The starting design is an 88-residue helical minibinder that lays its first two helices against a largely basic face of human methyl-CpG-binding domain protein 3.

Target: GSMERKRWECPALPQGWEREEVPRRSGLSAGHRDVFYYSPSGKKFRSKPQLARYLGGSMDLSTFDFRTGKMLM

Starting binder: SAEEEREIEDLLHFLLSALRDGLEESEEAGRREFKEFYREYASYPEGARTASRVSEEKMRKFAENNPEFARHLPVILELIREVRREMQ

Predicted complex (target, then binder):
């Protein structure tokens, strides 16, 4: 259901990178789904600046939408 | 502003997530994961601005509606003070 974690490969990022959605369990924004990314080695990324520091040297993330995991058109 | 408040709330959720992830291993891992995330997040210009706006008052207000955060509030307050001192 909508409260379950979902984690799948992210097509817009290099091979082996995964996108995870985690619903917030409580608070004013309960049900809001936080987005995280995992490198192939398992390192967890919680924000776009963090991701860009790690990947920005090897790919252009300027159009990458952190929340959706897609490149913006 | 509403955007600033949303950014602060997001950061508090991220910090709680880092603490929770580390606590699955040990109390020390929880403290380490929390501080490492805060430090990295605050090392970016946008992150530093948001992190500087996280006050004890805002954390206590956030805890009023977030039971998990409330359970960890004493240790979170201590960890924020510690990492800020270490970053000066």
């Amino acid at each position: 259901g909508s409260m379950e974690r979902k984690r799948w490969e992210c097509p817009a990022l290099p091979q082996g990178w995964e996108r995870e959605e985690v619903p917030r369990r409580s608070g004013l924004s309960a049900g809001h789904r936080d987005v995280f990314y995992y490198s192939p080695s398992g390192k967890k990324f919680r924000s776009k600046p963090q991701l860009a520091r790690y990947l920005g040297g090897s790919m252009d993330l300027s159009t990458f939408d952190f929340r959706t995991g897609k490149m913006l058109m | 502003s509403a955007e600033e408040e949303r950014e602060i709330e997001d950061l508090l959720h991220f910090l709680l997530s880092a603490l929770r992830d580390g606590l699955e291993e040990s109390e020390e891992a929880g403290r380490r994961e929390f501080k490492e995330f805060y430090r990295e997040y605050a090392s970016y210009p946008e992150g530093a601005r948001t992190a500087s706006r996280v006050s004890e008052e805002k954390m206590r207000k956030f805890a009023e509606n977030n039971p998990e955060f409330a359970r960890h509030l004493p240790v979170i307050l201590e960890l924020i003070r510690e990492v800020r001192r270490e970053m000066q």

On helix 1, the binder's Asp10 and His13 hold the target's Arg24, while Phe14 and Asp21 meet its Arg46. Helix 2 and the following loop cover the target from Arg46 to Arg53. All structures and outcomes here come from prediction, with nothing measured in an assay.

The first mutant changes binder Asp21 to Trp, replacing a residue that forms salt bridges with the target's Lys44 and Arg46. The result is a large predicted loss, and the binder can no longer be placed reliably. A bulky, neutral ring is probably a poor substitute for a carboxylate between two positive charges.

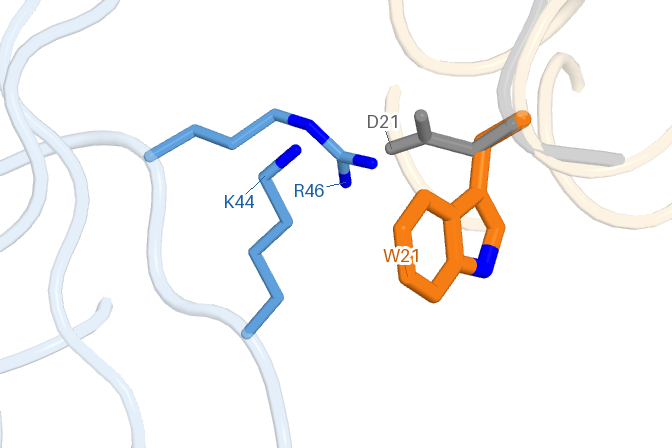
Asp21 to Trp, overlaid on the earlier pose, with the old side chain gray, the new one orange, and target Lys44 and Arg46 blue. These views use one predicted model apiece and draw its polar contacts as dashes; the text counts only contacts that most of the models share.

Glu9 to Asp shortens a helix 1 residue that only grazes the target's Ser29. The prediction hardly moves, so the starting design stays. Asp9 does form a salt bridge with target Arg24, perhaps adding little because that arginine already has an acidic partner.

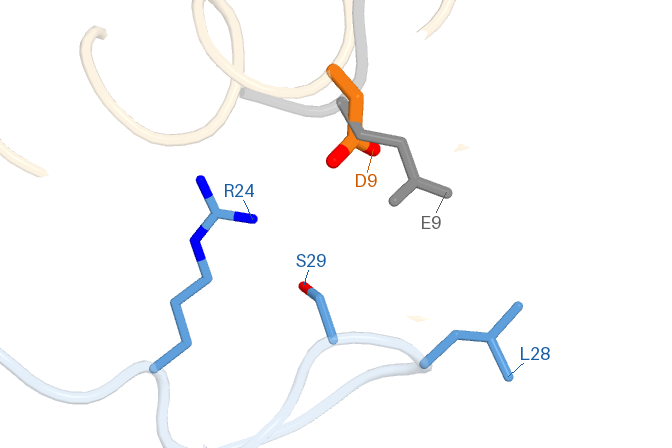
Glu9 to Asp beside target Arg24, Leu28 and Ser29.

Asp10 to Glu and Ala18 to Ser come together on helix 1, where Asp10 pairs with the target's Arg24 and Ala18 brushes its Arg46. The combination is expected to hurt. No dependable binding arrangement emerges, and either the longer acid or the new hydroxyl could be responsible.

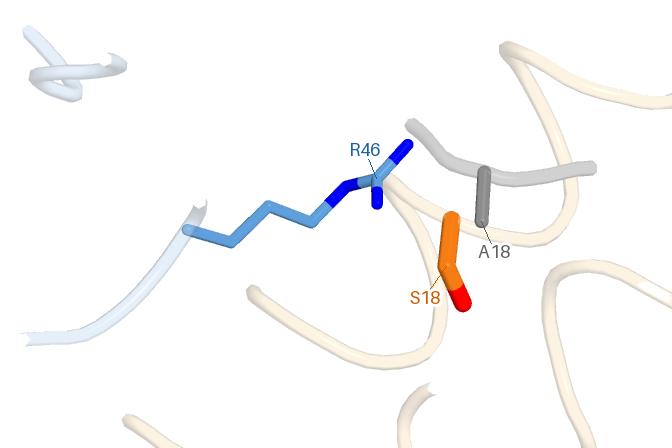
Ala18 to Ser beside target Arg46.

The next mutant combines Phe14 to Ala, removing a ring that rests on target Arg46, with Gly47 to Phe, at a loop position with no lasting contact. This is a predicted gain and becomes the best design so far. Ala14 only skims Arg46, while Phe47 lies against the target's Lys48 and Pro49.

The binder also shifts. Its Arg6 now meets target Arg67 and its Ser17 meets target Phe36, while its Asp10 leaves Arg24 and its Glu40 and Asn65 lose hydrogen bonds. The new nonpolar packing is a plausible cause, but neither substitution can be credited alone.

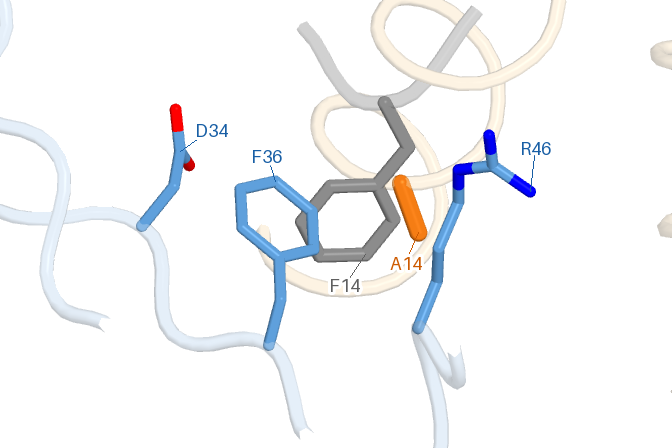
Phe14 to Ala beside target Asp34, Phe36 and Arg46.

In this new pose, Asp10 to Ala removes an acid paired with the target's Arg67. It is expected to hurt. Alanine makes no steady contact, so the missing salt bridge is the likely cost.

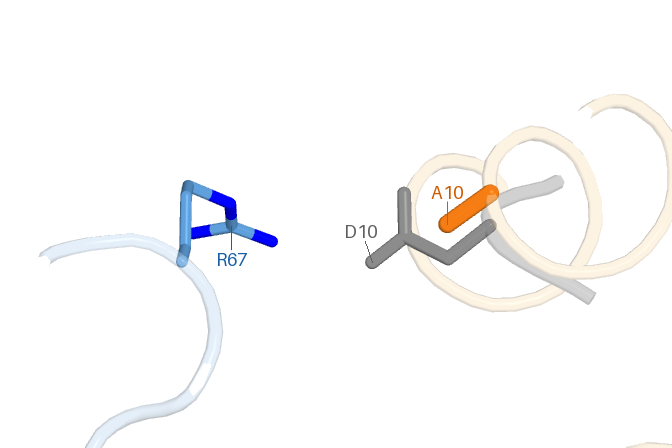
Asp10 to Ala beside target Arg67.

Arg6 to Gln is paired with Glu40 to Trp. Arg6 lies against target Arg67 despite their like charges, and Glu40, on helix 2, touches target Gln50 and forms a salt bridge with target Arg53. A large predicted loss follows, with no reliable pose. Trading that salt bridge for a bulky ring may outweigh any relief from repulsion, though the two effects cannot be separated.

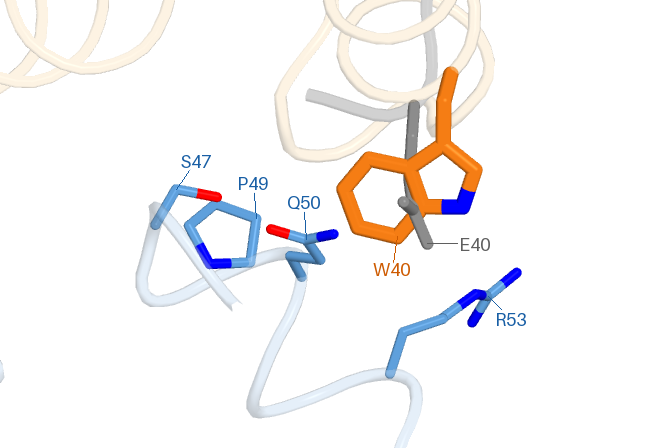
Glu40 to Trp beside target Ser47, Pro49, Gln50 and Arg53.

Glu33 to Gln neutralizes a helix 2 residue at the fringe of target Arg46. It is predicted to be neutral and is not kept. Glutamine makes the same glancing contact, suggesting that this charge contributes little.

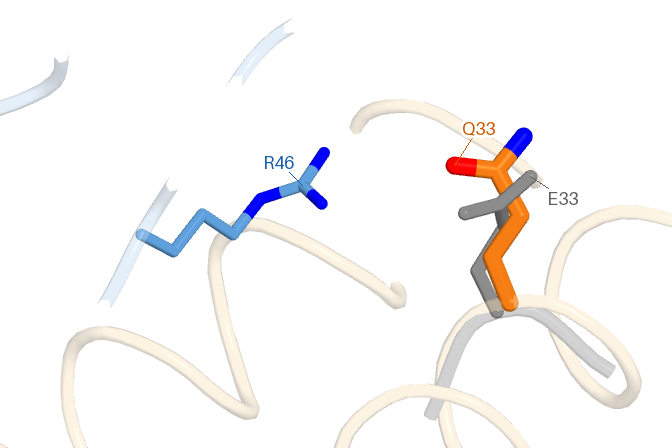
Glu33 to Gln beside target Arg46.

On helix 4, Asn65 to Tyr enlarges a side chain resting on the target's Leu28. No real change is expected, and asparagine stays. Tyrosine sits against the same loop leucine, apparently gaining nothing from its extra surface.

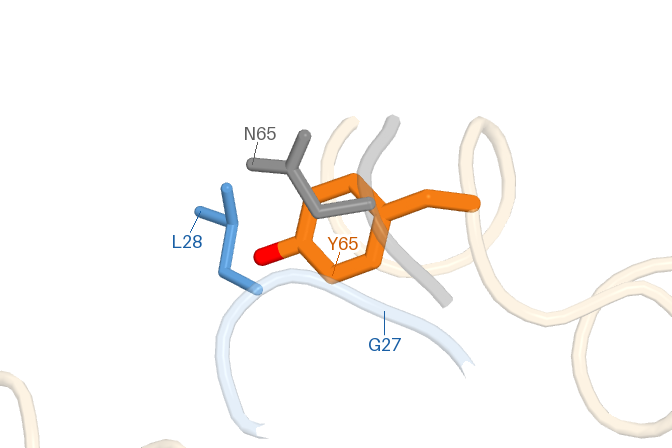
Asn65 to Tyr beside target Gly27 and Leu28.

Arg6 to His with Glu40 to Pro revisits the binder's contacts with target Arg67 and with target Gln50 and Arg53. This mutant is expected to hurt. His6 has no stable partner, and Pro40 touches the target's Pro49, Gln50 and Arg53 without a salt bridge. Binder Tyr44 also loses Pro49. New salt bridges from Asp10 to target Arg24 and from Glu33 to target Arg46 do not compensate. Proline may strain helix 2, but either substitution could contribute.

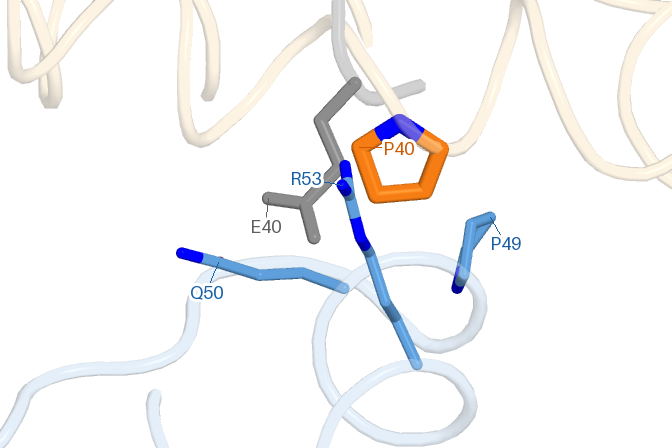
Glu40 to Pro beside target Pro49, Gln50 and Arg53.

Ala18 to Val adds bulk to a helix 1 residue that now rests against target Arg46. It is expected to help and is carried forward. Valine meets the same arginine, perhaps fitting its aliphatic stem more snugly. Elsewhere, Asp10 regains target Arg24, Glu40 reaches target Pro49, and Tyr44 moves from the target's Arg53 to its Ala52, so some benefit may come from the whole interface settling.

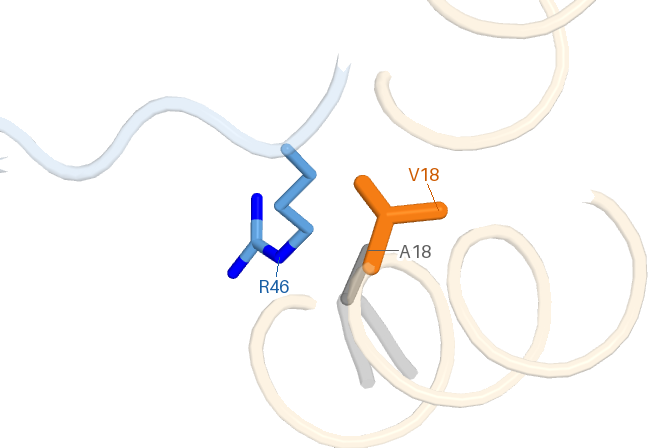
Ala18 to Val beside target Arg46.

Glu9 to Asn removes a charge that only brushes the target's Arg24, Ser29 and His32. The prediction is essentially unchanged, and glutamate stays. Asn9 makes no persistent contact, although Glu40 picks up target Gln50. Both substitutions at position 9 suggest it is peripheral.

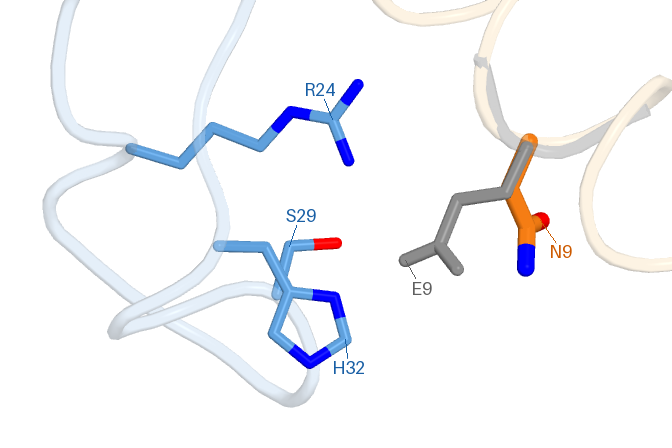
Glu9 to Asn beside target Arg24, Ser29 and His32.

Phe47 to Asp puts an acid where the loop's ring covers target Lys48 and Pro49. The predicted loss is large. Asp47 keeps only Pro49, and the binder's Glu46 loses its salt bridge to Lys48, while its Glu40 and Tyr44 also shed contacts. Despite the lysine, this patch seems to want nonpolar surface from position 47.

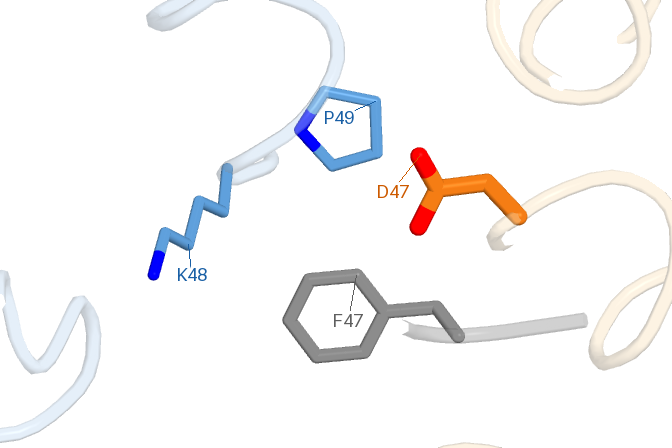
Phe47 to Asp beside target Lys48 and Pro49.

Asp10 to Glu, now on its own, lengthens an acid that bridges the target's Arg24 and Arg67. It is expected to hurt badly. Glu10 holds only Arg67, and binder Glu40 slips off target Pro49. Since the charge is the same, the shorter side chain probably has the geometry to serve both arginines.

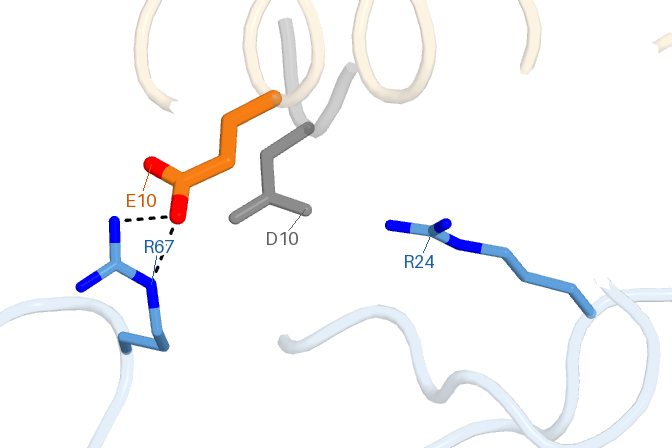
Asp10 to Glu beside target Arg24 and Arg67.

Asp21 to Lys reverses the charge that pairs with target Lys44 and Arg46. This brings a large predicted loss and no trustworthy pose. Repulsion is likely, but the similar result with tryptophan points to the missing carboxylate as the shared problem.

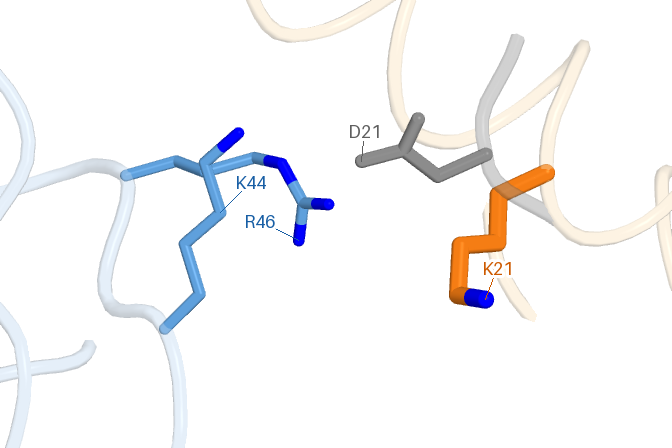
Asp21 to Lys beside target Lys44 and Arg46.

His13 to Asp comes with Phe47 to Met, replacing a hydrogen-bond partner of target Arg24 and the ring over target Lys48 and Pro49. Together they are expected to hurt considerably. Met47 retains both contacts, whereas Asp13 loses Arg24 and sits against the target's Asp34. That meeting of acids is the likelier culprit, though methionine cannot be cleared.

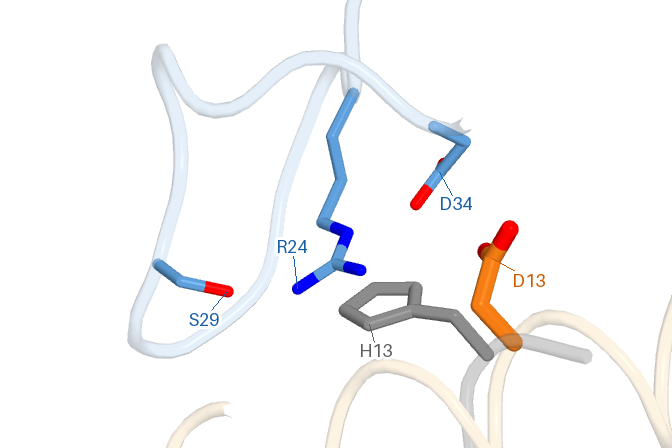
His13 to Asp beside target Arg24, Ser29 and Asp34.

Ser17 to Tyr enlarges a helix 1 residue that touches the target's Phe36 and hydrogen-bonds to its Arg46. The outcome is a predicted loss. Tyrosine keeps Phe36 and bonds to target Asp34 instead, but Val18 loses Arg46 and Asp21 loses target Lys44. The ring probably props the helix away from those partners.

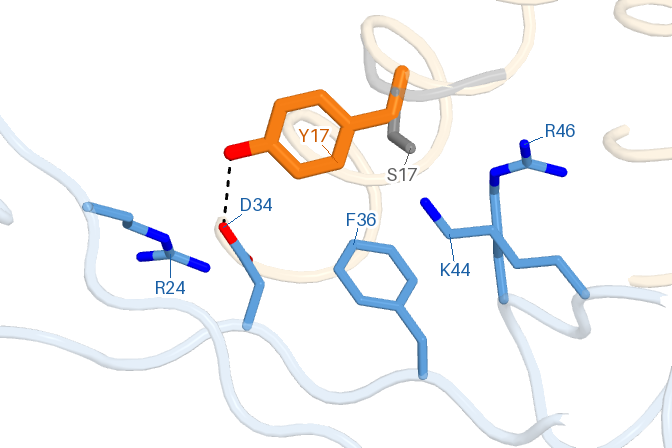
Ser17 to Tyr beside target Arg24, Asp34, Phe36, Lys44 and Arg46.

Tyr44 to Asp replaces a ring in the binder's loop that lies on target Pro49 and Ala52. This is a predicted gain and joins the best design so far. Asp44 touches only Pro49, so the contacts do not explain the result. Extra negative charge near a basic surface is one possibility.

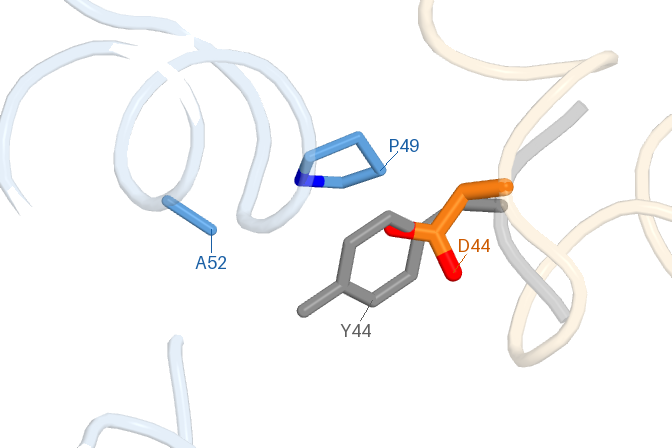
Tyr44 to Asp beside target Pro49 and Ala52.

Ala14 to Tyr restores a ring where alanine just reaches target Arg46. It is expected to hurt. Tyr14 contacts the target's Val35, Phe36 and Arg46 and hydrogen-bonds to the Val35 backbone. However, Asp10 ends up near target Asp34, and on helix 2, Phe37 loses target Gln50 and Tyr41 loses target Pro49. The local contacts seem to come at the expense of the overall fit.

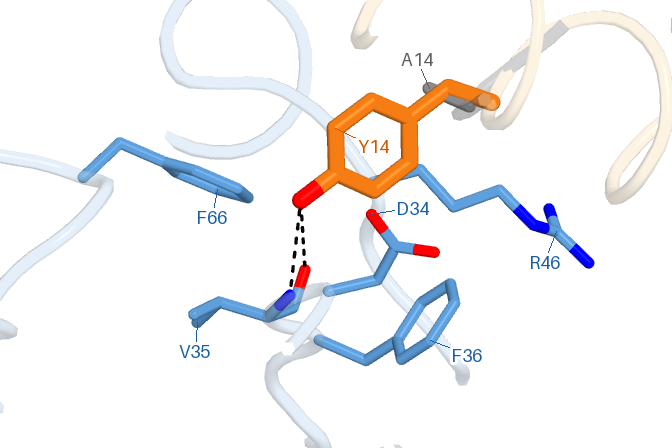
Ala14 to Tyr beside target Asp34, Val35, Phe36, Arg46 and Phe66.

His13 to Arg changes a residue that hydrogen-bonds to the target's Arg24 and also leans on its Asp34. A large loss is predicted. Arg13 still touches Arg24 but without the hydrogen bond, and the two positive charges probably repel.

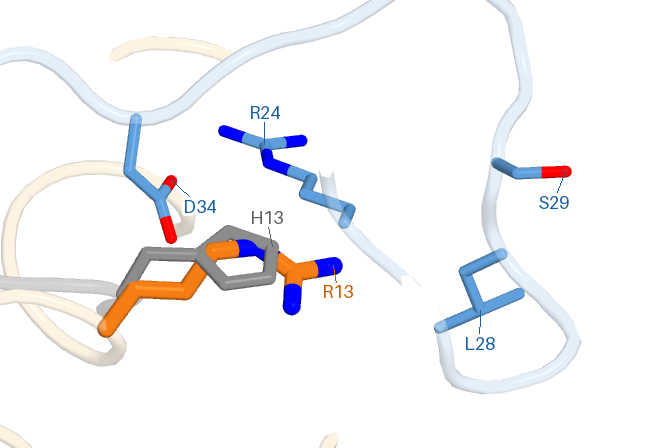
His13 to Arg beside target Arg24, Leu28, Ser29 and Asp34.

The best design overall carries Phe14 to Ala, Ala18 to Val, Tyr44 to Asp and Gly47 to Phe. It is a large predicted gain over the start, with a confidently modelled interface.

Final binder: SAEEEREIEDLLHALLSVLRDGLEESEEAGRREFKEFYREYASDPEFARTASRVSEEKMRKFAENNPEFARHLPVILELIREVRREMQ

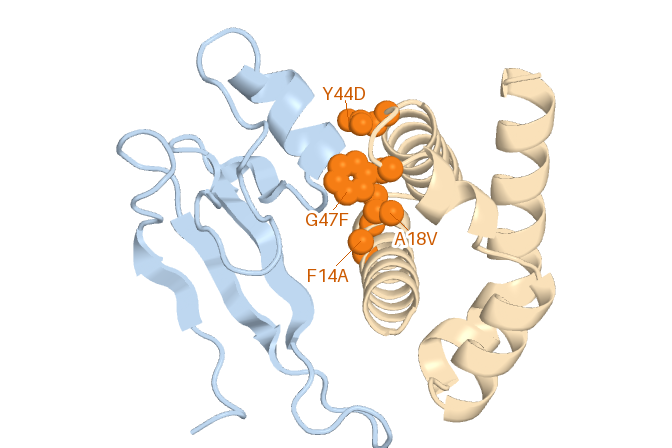
The final complex, with the target pale blue, the binder pale orange and the substituted side chains as orange spheres.

Against this target, the predictions favor precisely placed acids on helix 1: Asp10 between the target's Arg24 and Arg67, and Asp21 between its Lys44 and Arg46. Between those anchors, they favor His13 against target Arg24, small side chains at 14 and 17, and valine at 18. Further along, the binder does best with a nonpolar Phe47 over target Lys48 and Pro49, and with aspartate rather than tyrosine at 44. Glu40, paired with target Arg53, looks worth keeping, although it is only ever changed alongside Arg6. Binder positions 9, 33 and 65 are indifferent to the substitutions tried.

The predictions argue against removing either anchoring aspartate, lengthening Asp10, or placing arginine (and probably an acid) at 13. They also disfavor aspartate at 47 and large rings at 14 or 17, which make new contacts while disturbing existing ones.